Designing a minibinder against phage P2 GpU from Gimesia

The target is a phage P2 GpU protein from Gimesia, or possibly one domain of it. Its site is made mostly of strands and loops, with aromatic and aliphatic side chains, exposed backbone and a few charges.

Target sequence: MSAPIVHAGFQFPGIHQELIFGSPEANFQINEVFGLDGITLLDGGVGARQINVQMWLYDSYSTTGQLNTKLRAIKDHILNKGDLIDSQGTFFDDVVFLNFDHIQGPLYDSDIGWWKRIRLNFLELTP

Starting binder, 65 residues: SVMEIAQIILEFSKGMKPQELIDYILQQGYEDLEEILIAFKFAHKILGIPTKENIKIVEEMIKNQ

Co-folded model of the target and the binder:
């Protein structure tokens, strides 16, 4: 059974590919992300790794209203920390949602409707 | 929803014959053949998954409704 990606209780609202793991020890991003909010990493942050995933958002109507709502919800989730659960149920703890990139769109297709491609960027603090 | 169906297609299309995948989607409780059709078209045109036979089958199912 296919499940959505869930992070810190937030269910991402799109189609996603497999998680892509970056090289371990991307330490420069640990220092830039350090804050008092949802990140407690300073002395133990060495060896953090990036997790990225491609995602497609869809809107079947003639407007981009649902796309914009989904993007707003994703934007509001930035810098939250918690458990990341992939579509297979694999659990990754201590993950921060850093941001997302606009890859393509919004684009319209006459058979499909409006869609947009993004990339989610996470940082796993203790891989 | 179209997204949920497209996710199933992305994950399971390789392991199932065209009719098997359609039957699996129906078994999961997705009953809107128009949404199923859009999802297979999305998979074909946007995700690059070979779903032409699935599309044909769903189109015939819609015609026979």
């Amino acid at each position: 059974m296919s499940a959505p990606i869930v992070h810190a209780g937030f269910q991402f609202p799109g189609i996603h590919q497999e998680l892509i793991f970056g090289s371990p020890e991307a330490n420069f991003q640990i220092n830039e992300v350090f804050g008092l909010d949802g990140i407690t990493l300073l002395d133990g942050g060495v060896g953090a790794r990036q997790i990225n995933v491609q995602m497609w958002l869809y809107d079947s109507y003639s407007t981009t209203g649902q796309l914009n709502t989904k993007l707003r919800a994703i934007k509001d989730h930035i810098l939250n920390k918690g458990d990341l659960i992939d579509s297979q149920g694999t659990f990754f703890d201590d993950v921060v949602f850093l941001n997302f990139d606009h890859i393509q769109g919004p684009l319209y297709d006459s058979d499909i409707g409006w869609w947009k491609r993004i990339r989610l960027n996470f940082l796993e603090l203790t891989p | 929803s179209v997204m949920e169906i497209a996710q199933i297609i992305l994950e399971f299309s390789k392991g199932m014959k065209p009719q098997e995948l359609i039957d699996y989607i129906l078994q999961q409780g997705y009953e809107d053949l128009e949404e199923i059709l859009i999802a297979f078209k999305f998979a074909h045109k946007i995700l690059g998954i070979p779903t032409k036979e699935n599309i044909k089958i769903v189109e015939e199912m819609i015609k026979n409704q």

All structures and binding effects here are predictions from modelled interfaces, not measurements.

The binder's first helix lies along target residues G14 to Q17 and reaches S2 and Y58. Its third helix meets the target's W56, Y58, I112 and W115, and the acidic D109 and D111. Each mutant is made from, and compared with, the working design, initially the starting binder.

The L47E mutant shows greatly reduced predicted binding. Binder L47, in the third helix, rests against target W56, whereas the mutant cannot be placed reliably on the target. A likely cause is the cost of burying a charge beside an aromatic ring.

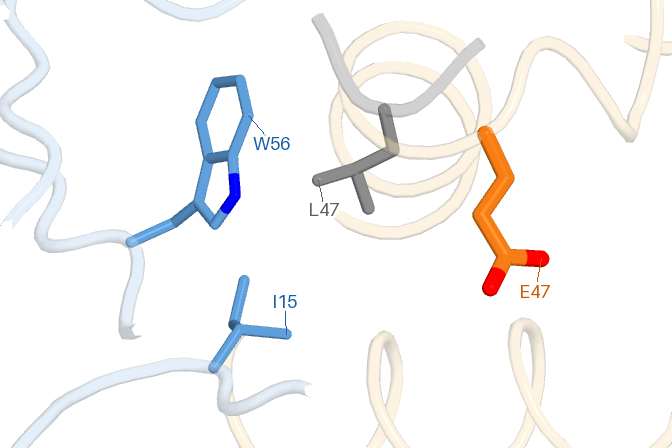
L47E near target I15 and W56, with the old side chain gray, the new one orange and target residues blue. The close-ups each come from a single predicted structure, whose polar contacts are dashed; only those that persist from model to model count as bonds in the text.

For L47M, predicted affinity stays level. Methionine keeps the contact with target W56, suggesting that another flexible, nonpolar side chain can do leucine's job. The working design keeps leucine.

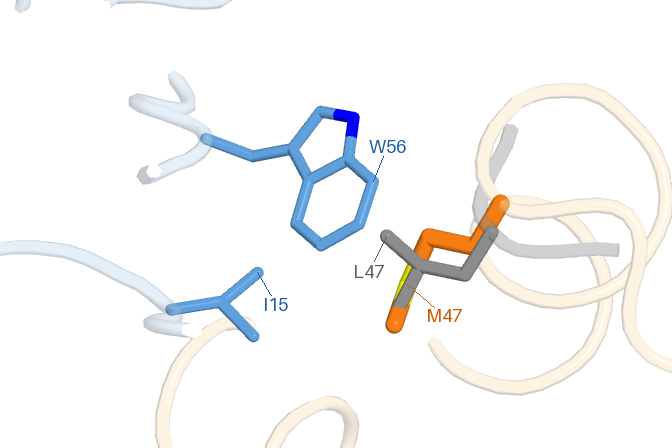
L47M near target I15 and W56.

The I8V substitution is neutral for predicted binding. Binder I8 only grazes target S2, and valine similarly brushes M1 and S2, so there seems little to gain or lose. It is not kept.

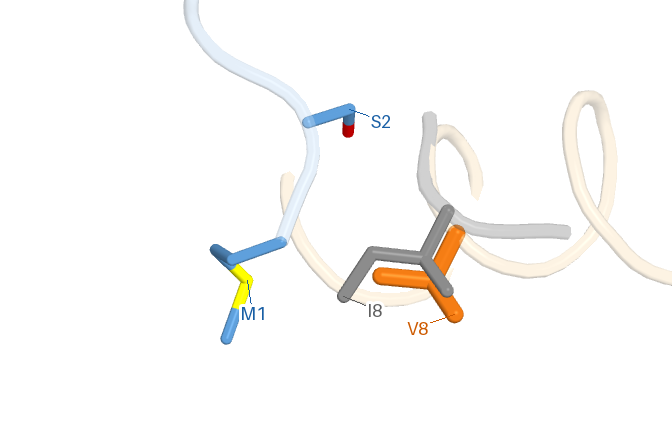
I8V near target M1 and S2.

E11A appears detrimental to modelled binding. Binder E11 hydrogen-bonds to target S2, which alanine's methyl group cannot do. Binder M3 and L10 also lose contacts, so the bond may help seat the first helix. Glutamate stays.

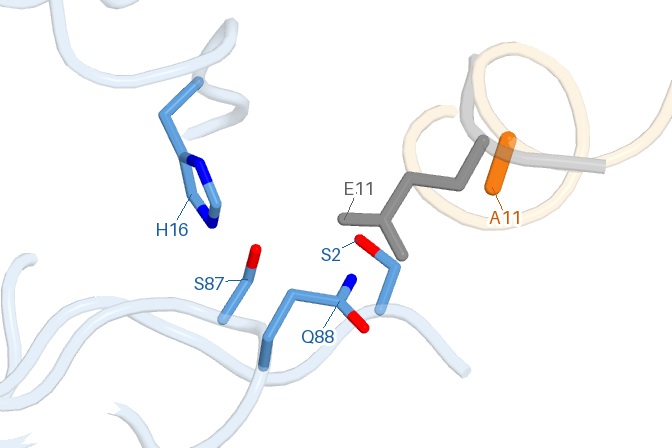
E11A near target S2 and H16.

The model suggests that M3E leaves affinity higher than before. Binder M3 lies against target G14, I15, L57 and Y58. Glutamate retains all but L57, hydrogen-bonds to the backbone of G14 and Y58, and forms a salt bridge with target K70. Backbone amides and a lysine are natural partners for a carboxylate, which probably explains the gain. This mutant becomes the working design.

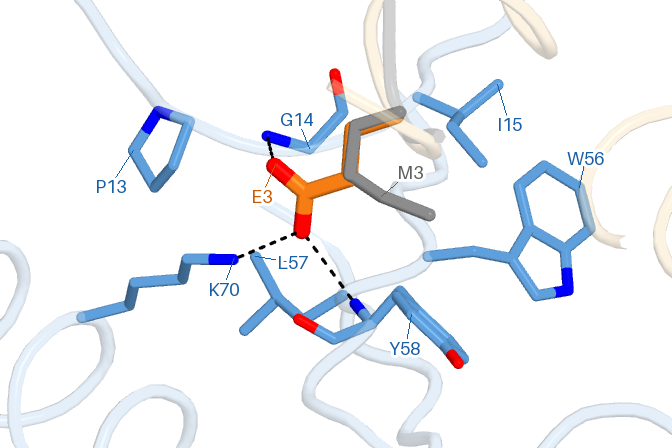
M3E near target G14, I15, L57, Y58 and K70.

The E31Y mutant shows unchanged predicted binding. Neither side chain at this binder loop position makes lasting contact with the target, and the substitution is set aside.

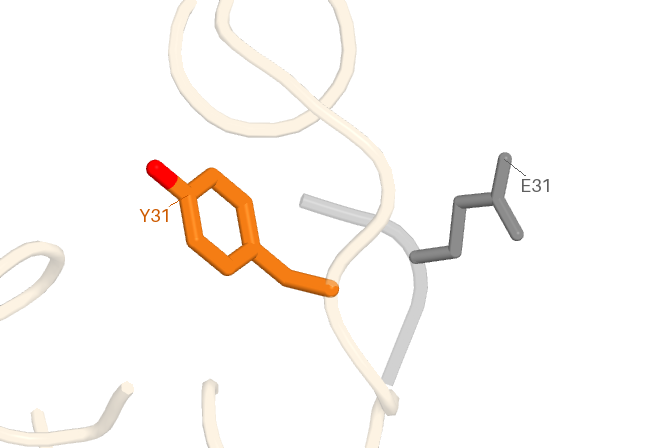
E31Y, with no target residue close enough to draw.

For Q7N, computed affinity holds steady. Binder Q7 touches target I15 and H16 and hydrogen-bonds to the H16 backbone. The shorter asparagine keeps that bond and the I15 contact, with new hydrogen bonds to the target's G14 backbone and S2. Extra bonds need not pay, perhaps because they replace bonds to water. Glutamine stays.

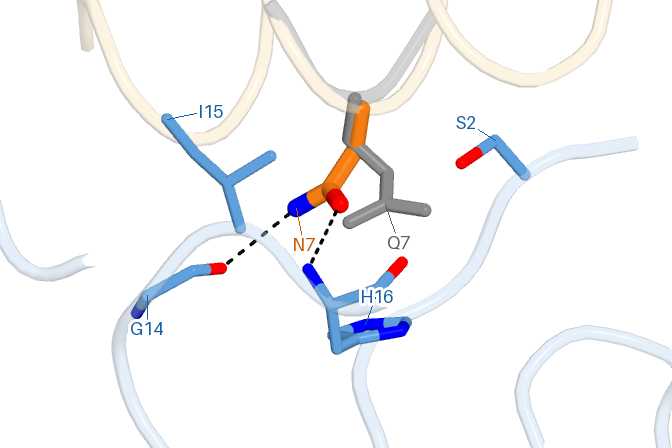
Q7N near target S2, G14, I15 and H16.

The I38L substitution is predicted to be neutral. Both isomers sit against target Y58, Y61 and I112, so this nonpolar spot seems to tolerate either shape, although nearby binder residues lose some contacts. Isoleucine is retained.

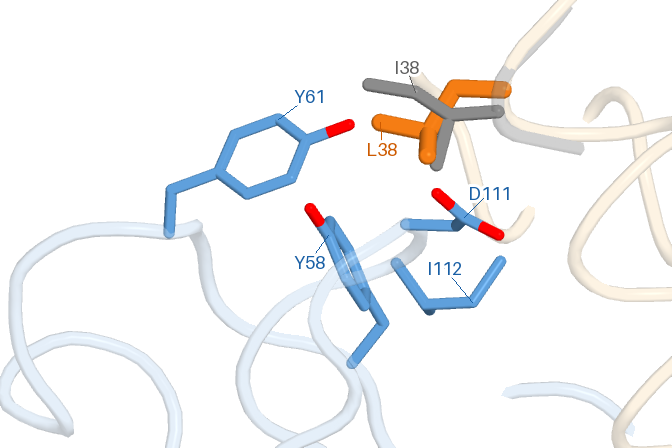
I38L near target Y58, Y61 and I112.

Together, E3M, K41N and F42Y appear strongly detrimental to predicted binding. Beforehand, binder E3 has its polar network, K41 touches target D111, and F42 nestles among target I15, W56, Y58, I112 and W115. Afterwards no dependable bound arrangement emerges. Undoing M3E plausibly contributes, but this mutant cannot apportion the loss, and it is discarded.

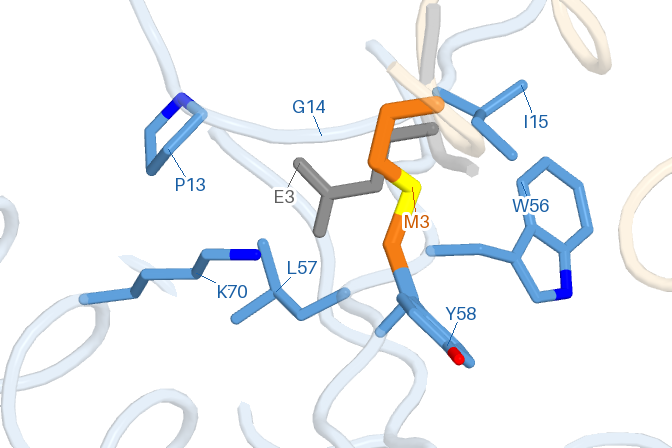
E3M near target G14, Y58 and K70.

The model suggests that L10T leaves affinity lower than before. Binder L10 only skims target I15 and H16, and threonine skims I15, so the contacts hardly explain the result. Threonine's weaker preference for helices is one possibility. Leucine stays.

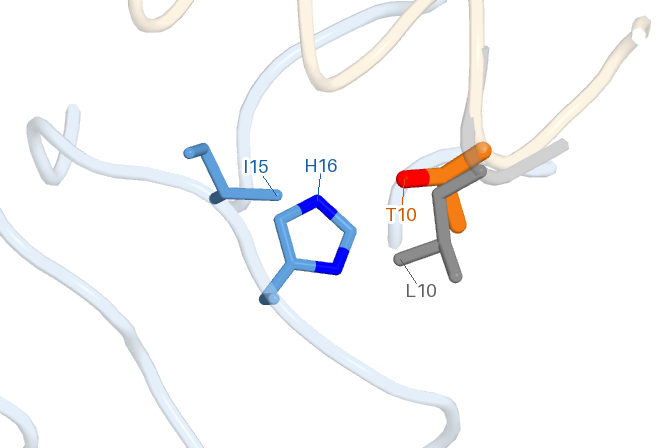
L10T near target I15 and H16.

The I46W mutant shows sharply reduced predicted binding. Binder I46 fits against target I112 and W115, while tryptophan lies against W56 and L107 instead. Binder F42 loses target Y58, K45 loses its salt bridge to D111, and E3 loses its bond to G14. The large ring seems to push the interface out of register, and it is rejected.

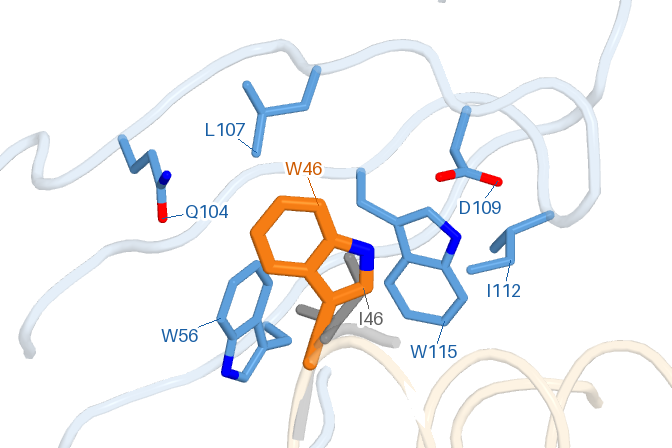
I46W near target W56, L107, I112 and W115.

For E11D, K17S and L47M combined, predicted affinity rises. Binder D11 preserves the hydrogen bond to target S2 with a shorter side chain, and M47 touches target I15 as well as W56. Binder position 17, in a loop, stays clear of the target before and after. L47M alone was neutral in an earlier background, and no single substitution can be credited. All three enter the working design.

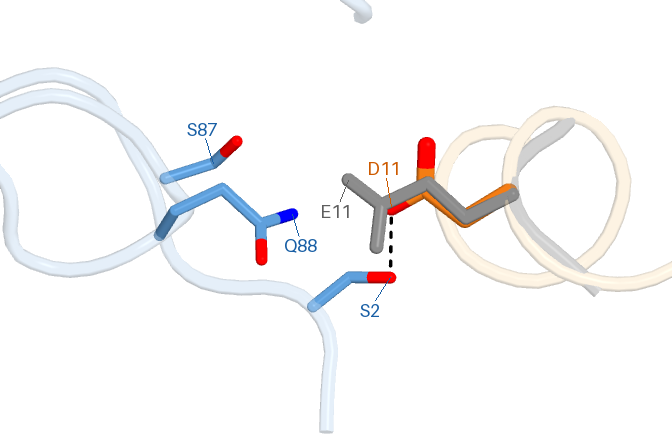
E11D near target S2, S87 and Q88.

The combination of E3Q, F12A and Y24H hurts predicted binding. Glutamine at binder position 3 trades the salt bridge with target K70 for a hydrogen bond and loses the backbone bonds to G14 and Y58. Binder F12's contact with target M1 disappears, as does Y24's faint one. Any of these could matter, and none of the substitutions is kept.

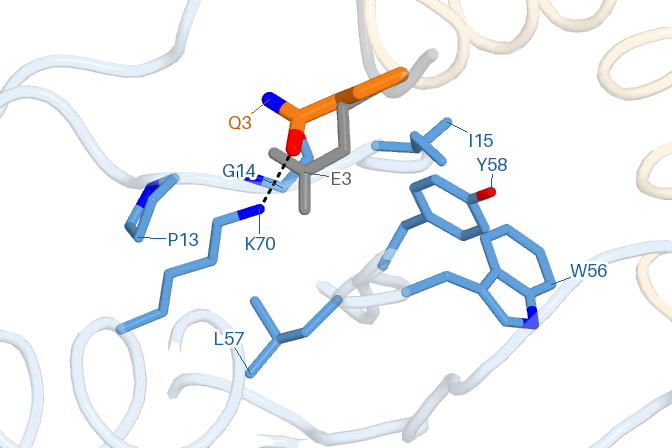
E3Q near target G14, I15, Y58 and K70.

F42Y on its own appears highly detrimental to modelled binding. Tyrosine keeps phenylalanine's contacts with target I15, W56, Y58, I112 and W115, and even hydrogen-bonds to the L57 backbone. The contacts alone do not explain the loss, but a hydroxyl may be too costly to dehydrate and fit into this hydrophobic pocket. It could also account for much of the earlier triple mutant's fall. Phenylalanine stays.

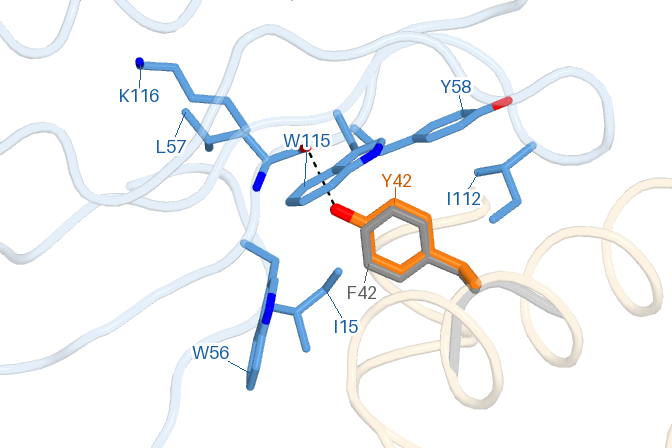
F42Y near target I15, W56, L57, Y58, I112 and W115.

The model suggests that E3Y, Q7F and I8L together leave affinity far lower than before. Binder Y3 touches more of the target and hydrogen-bonds to K70 and the Y58 backbone, but lacks the salt bridge and the G14 bond. Binder F7 spreads toward the target's N-terminus while giving up glutamine's hydrogen bonds to H16, and L8 remains peripheral. Added bulk seems a poor exchange for these polar interactions, though the effects cannot be separated. The working design is unchanged.

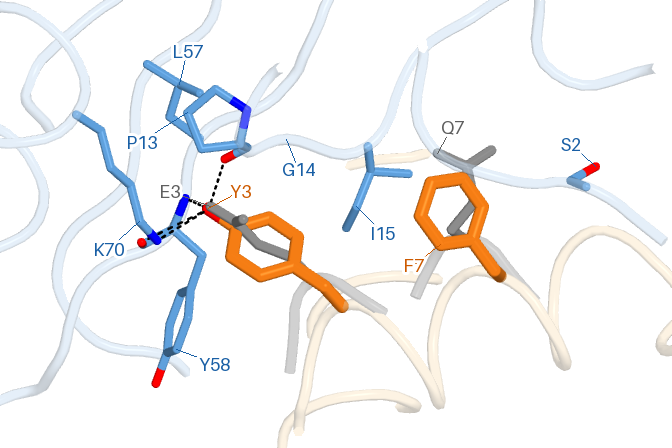
E3Y and Q7F near target S2, G14, I15, Y58 and K70.

The mutant carrying E3M, D11E and G15S shows much weaker predicted binding. Binder M3 touches target P13, I15 and Y58 without glutamate's polar bonds. Binder E11 still bonds to target S2, and binder position 15 stays off the interface. Losing E3 is a reasonable suspect, given the earlier M3E result, but the others may contribute. None is carried forward.

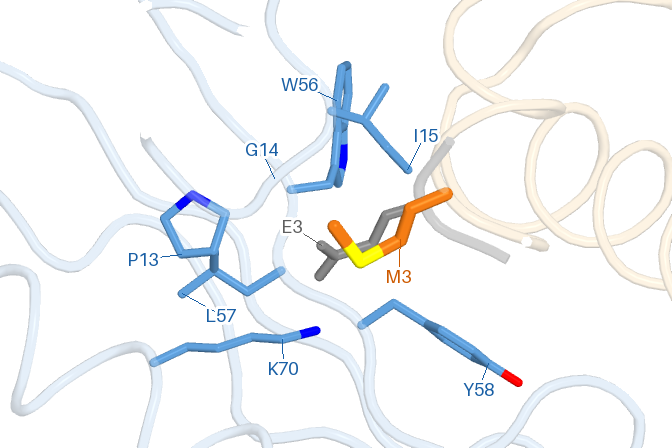
E3M near target P13, I15, Y58 and K70.

For E3D, predicted affinity falls. Aspartate keeps the salt bridge to target K70 but loses the backbone bonds to G14 and Y58 and the packing against them and I15. Charge alone is evidently not enough, and glutamate's extra methylene probably supplies the necessary reach. Glutamate stays.

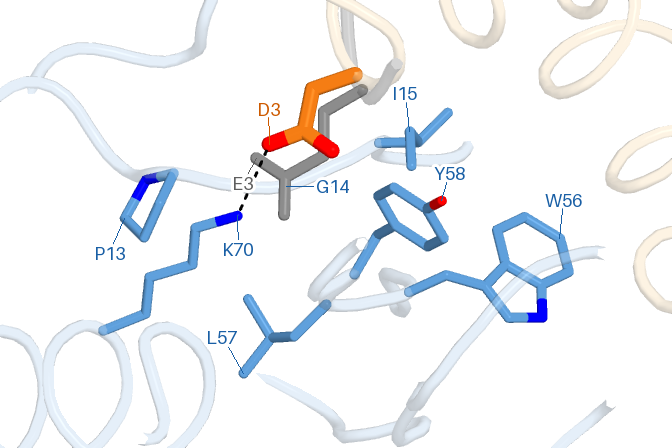
E3D near target G14, I15, Y58 and K70.

The combination of L10I, D11I and F42H severely hurts predicted binding. Before, binder L10 lightly brushes the target, D11 bonds to target S2 and F42 fills the hydrophobic pocket. The mutant has no reliable placement to inspect. Isoleucine's side chain cannot hydrogen-bond and histidine is a polar ring, so the loss is consistent with E11A and F42Y, although no cause is isolated. It is discarded.

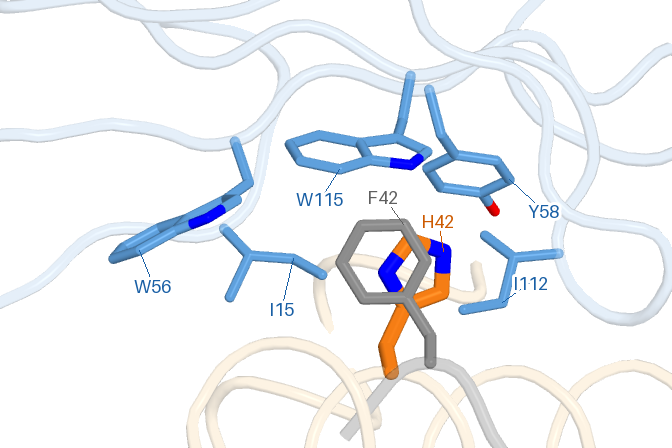
F42H near target I15, W56, Y58, I112 and W115.

The best design overall carries M3E, E11D, K17S and L47M. It is predicted to bind far better than the start, with a confidently modelled interface.

Final sequence: SVEEIAQIILDFSKGMSPQELIDYILQQGYEDLEEILIAFKFAHKIMGIPTKENIKIVEEMIKNQ

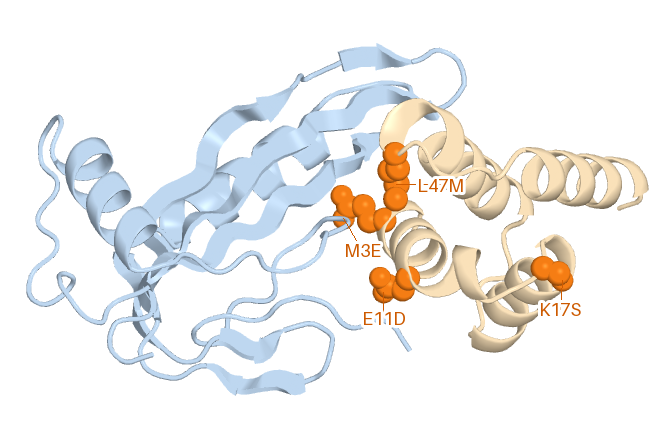
The final complex, with the target pale blue, the binder pale orange and side chains that differ from the start as orange spheres.

The predictions favor a closely fitted hydrophobic center on the binder's third helix. Position 42 wants phenylalanine among target I15, W56, Y58, I112 and W115. Around it, isoleucine suits position 46, isoleucine or leucine position 38, and leucine or methionine position 47. Binder K45 pairs with target D109 and D111, though it was never varied.

On the first helix, the predictions favor glutamate at position 3, reaching both target K70 and the backbone of G14 and Y58. They also favor an amide at position 7 for the target's H16 backbone, leucine at position 10, and an acidic side chain at position 11 to bond with target S2. They argue against a polar ring at 42, tryptophan's bulk at 46, a negative charge at 47, and shortening or neutralizing the side chain at 3.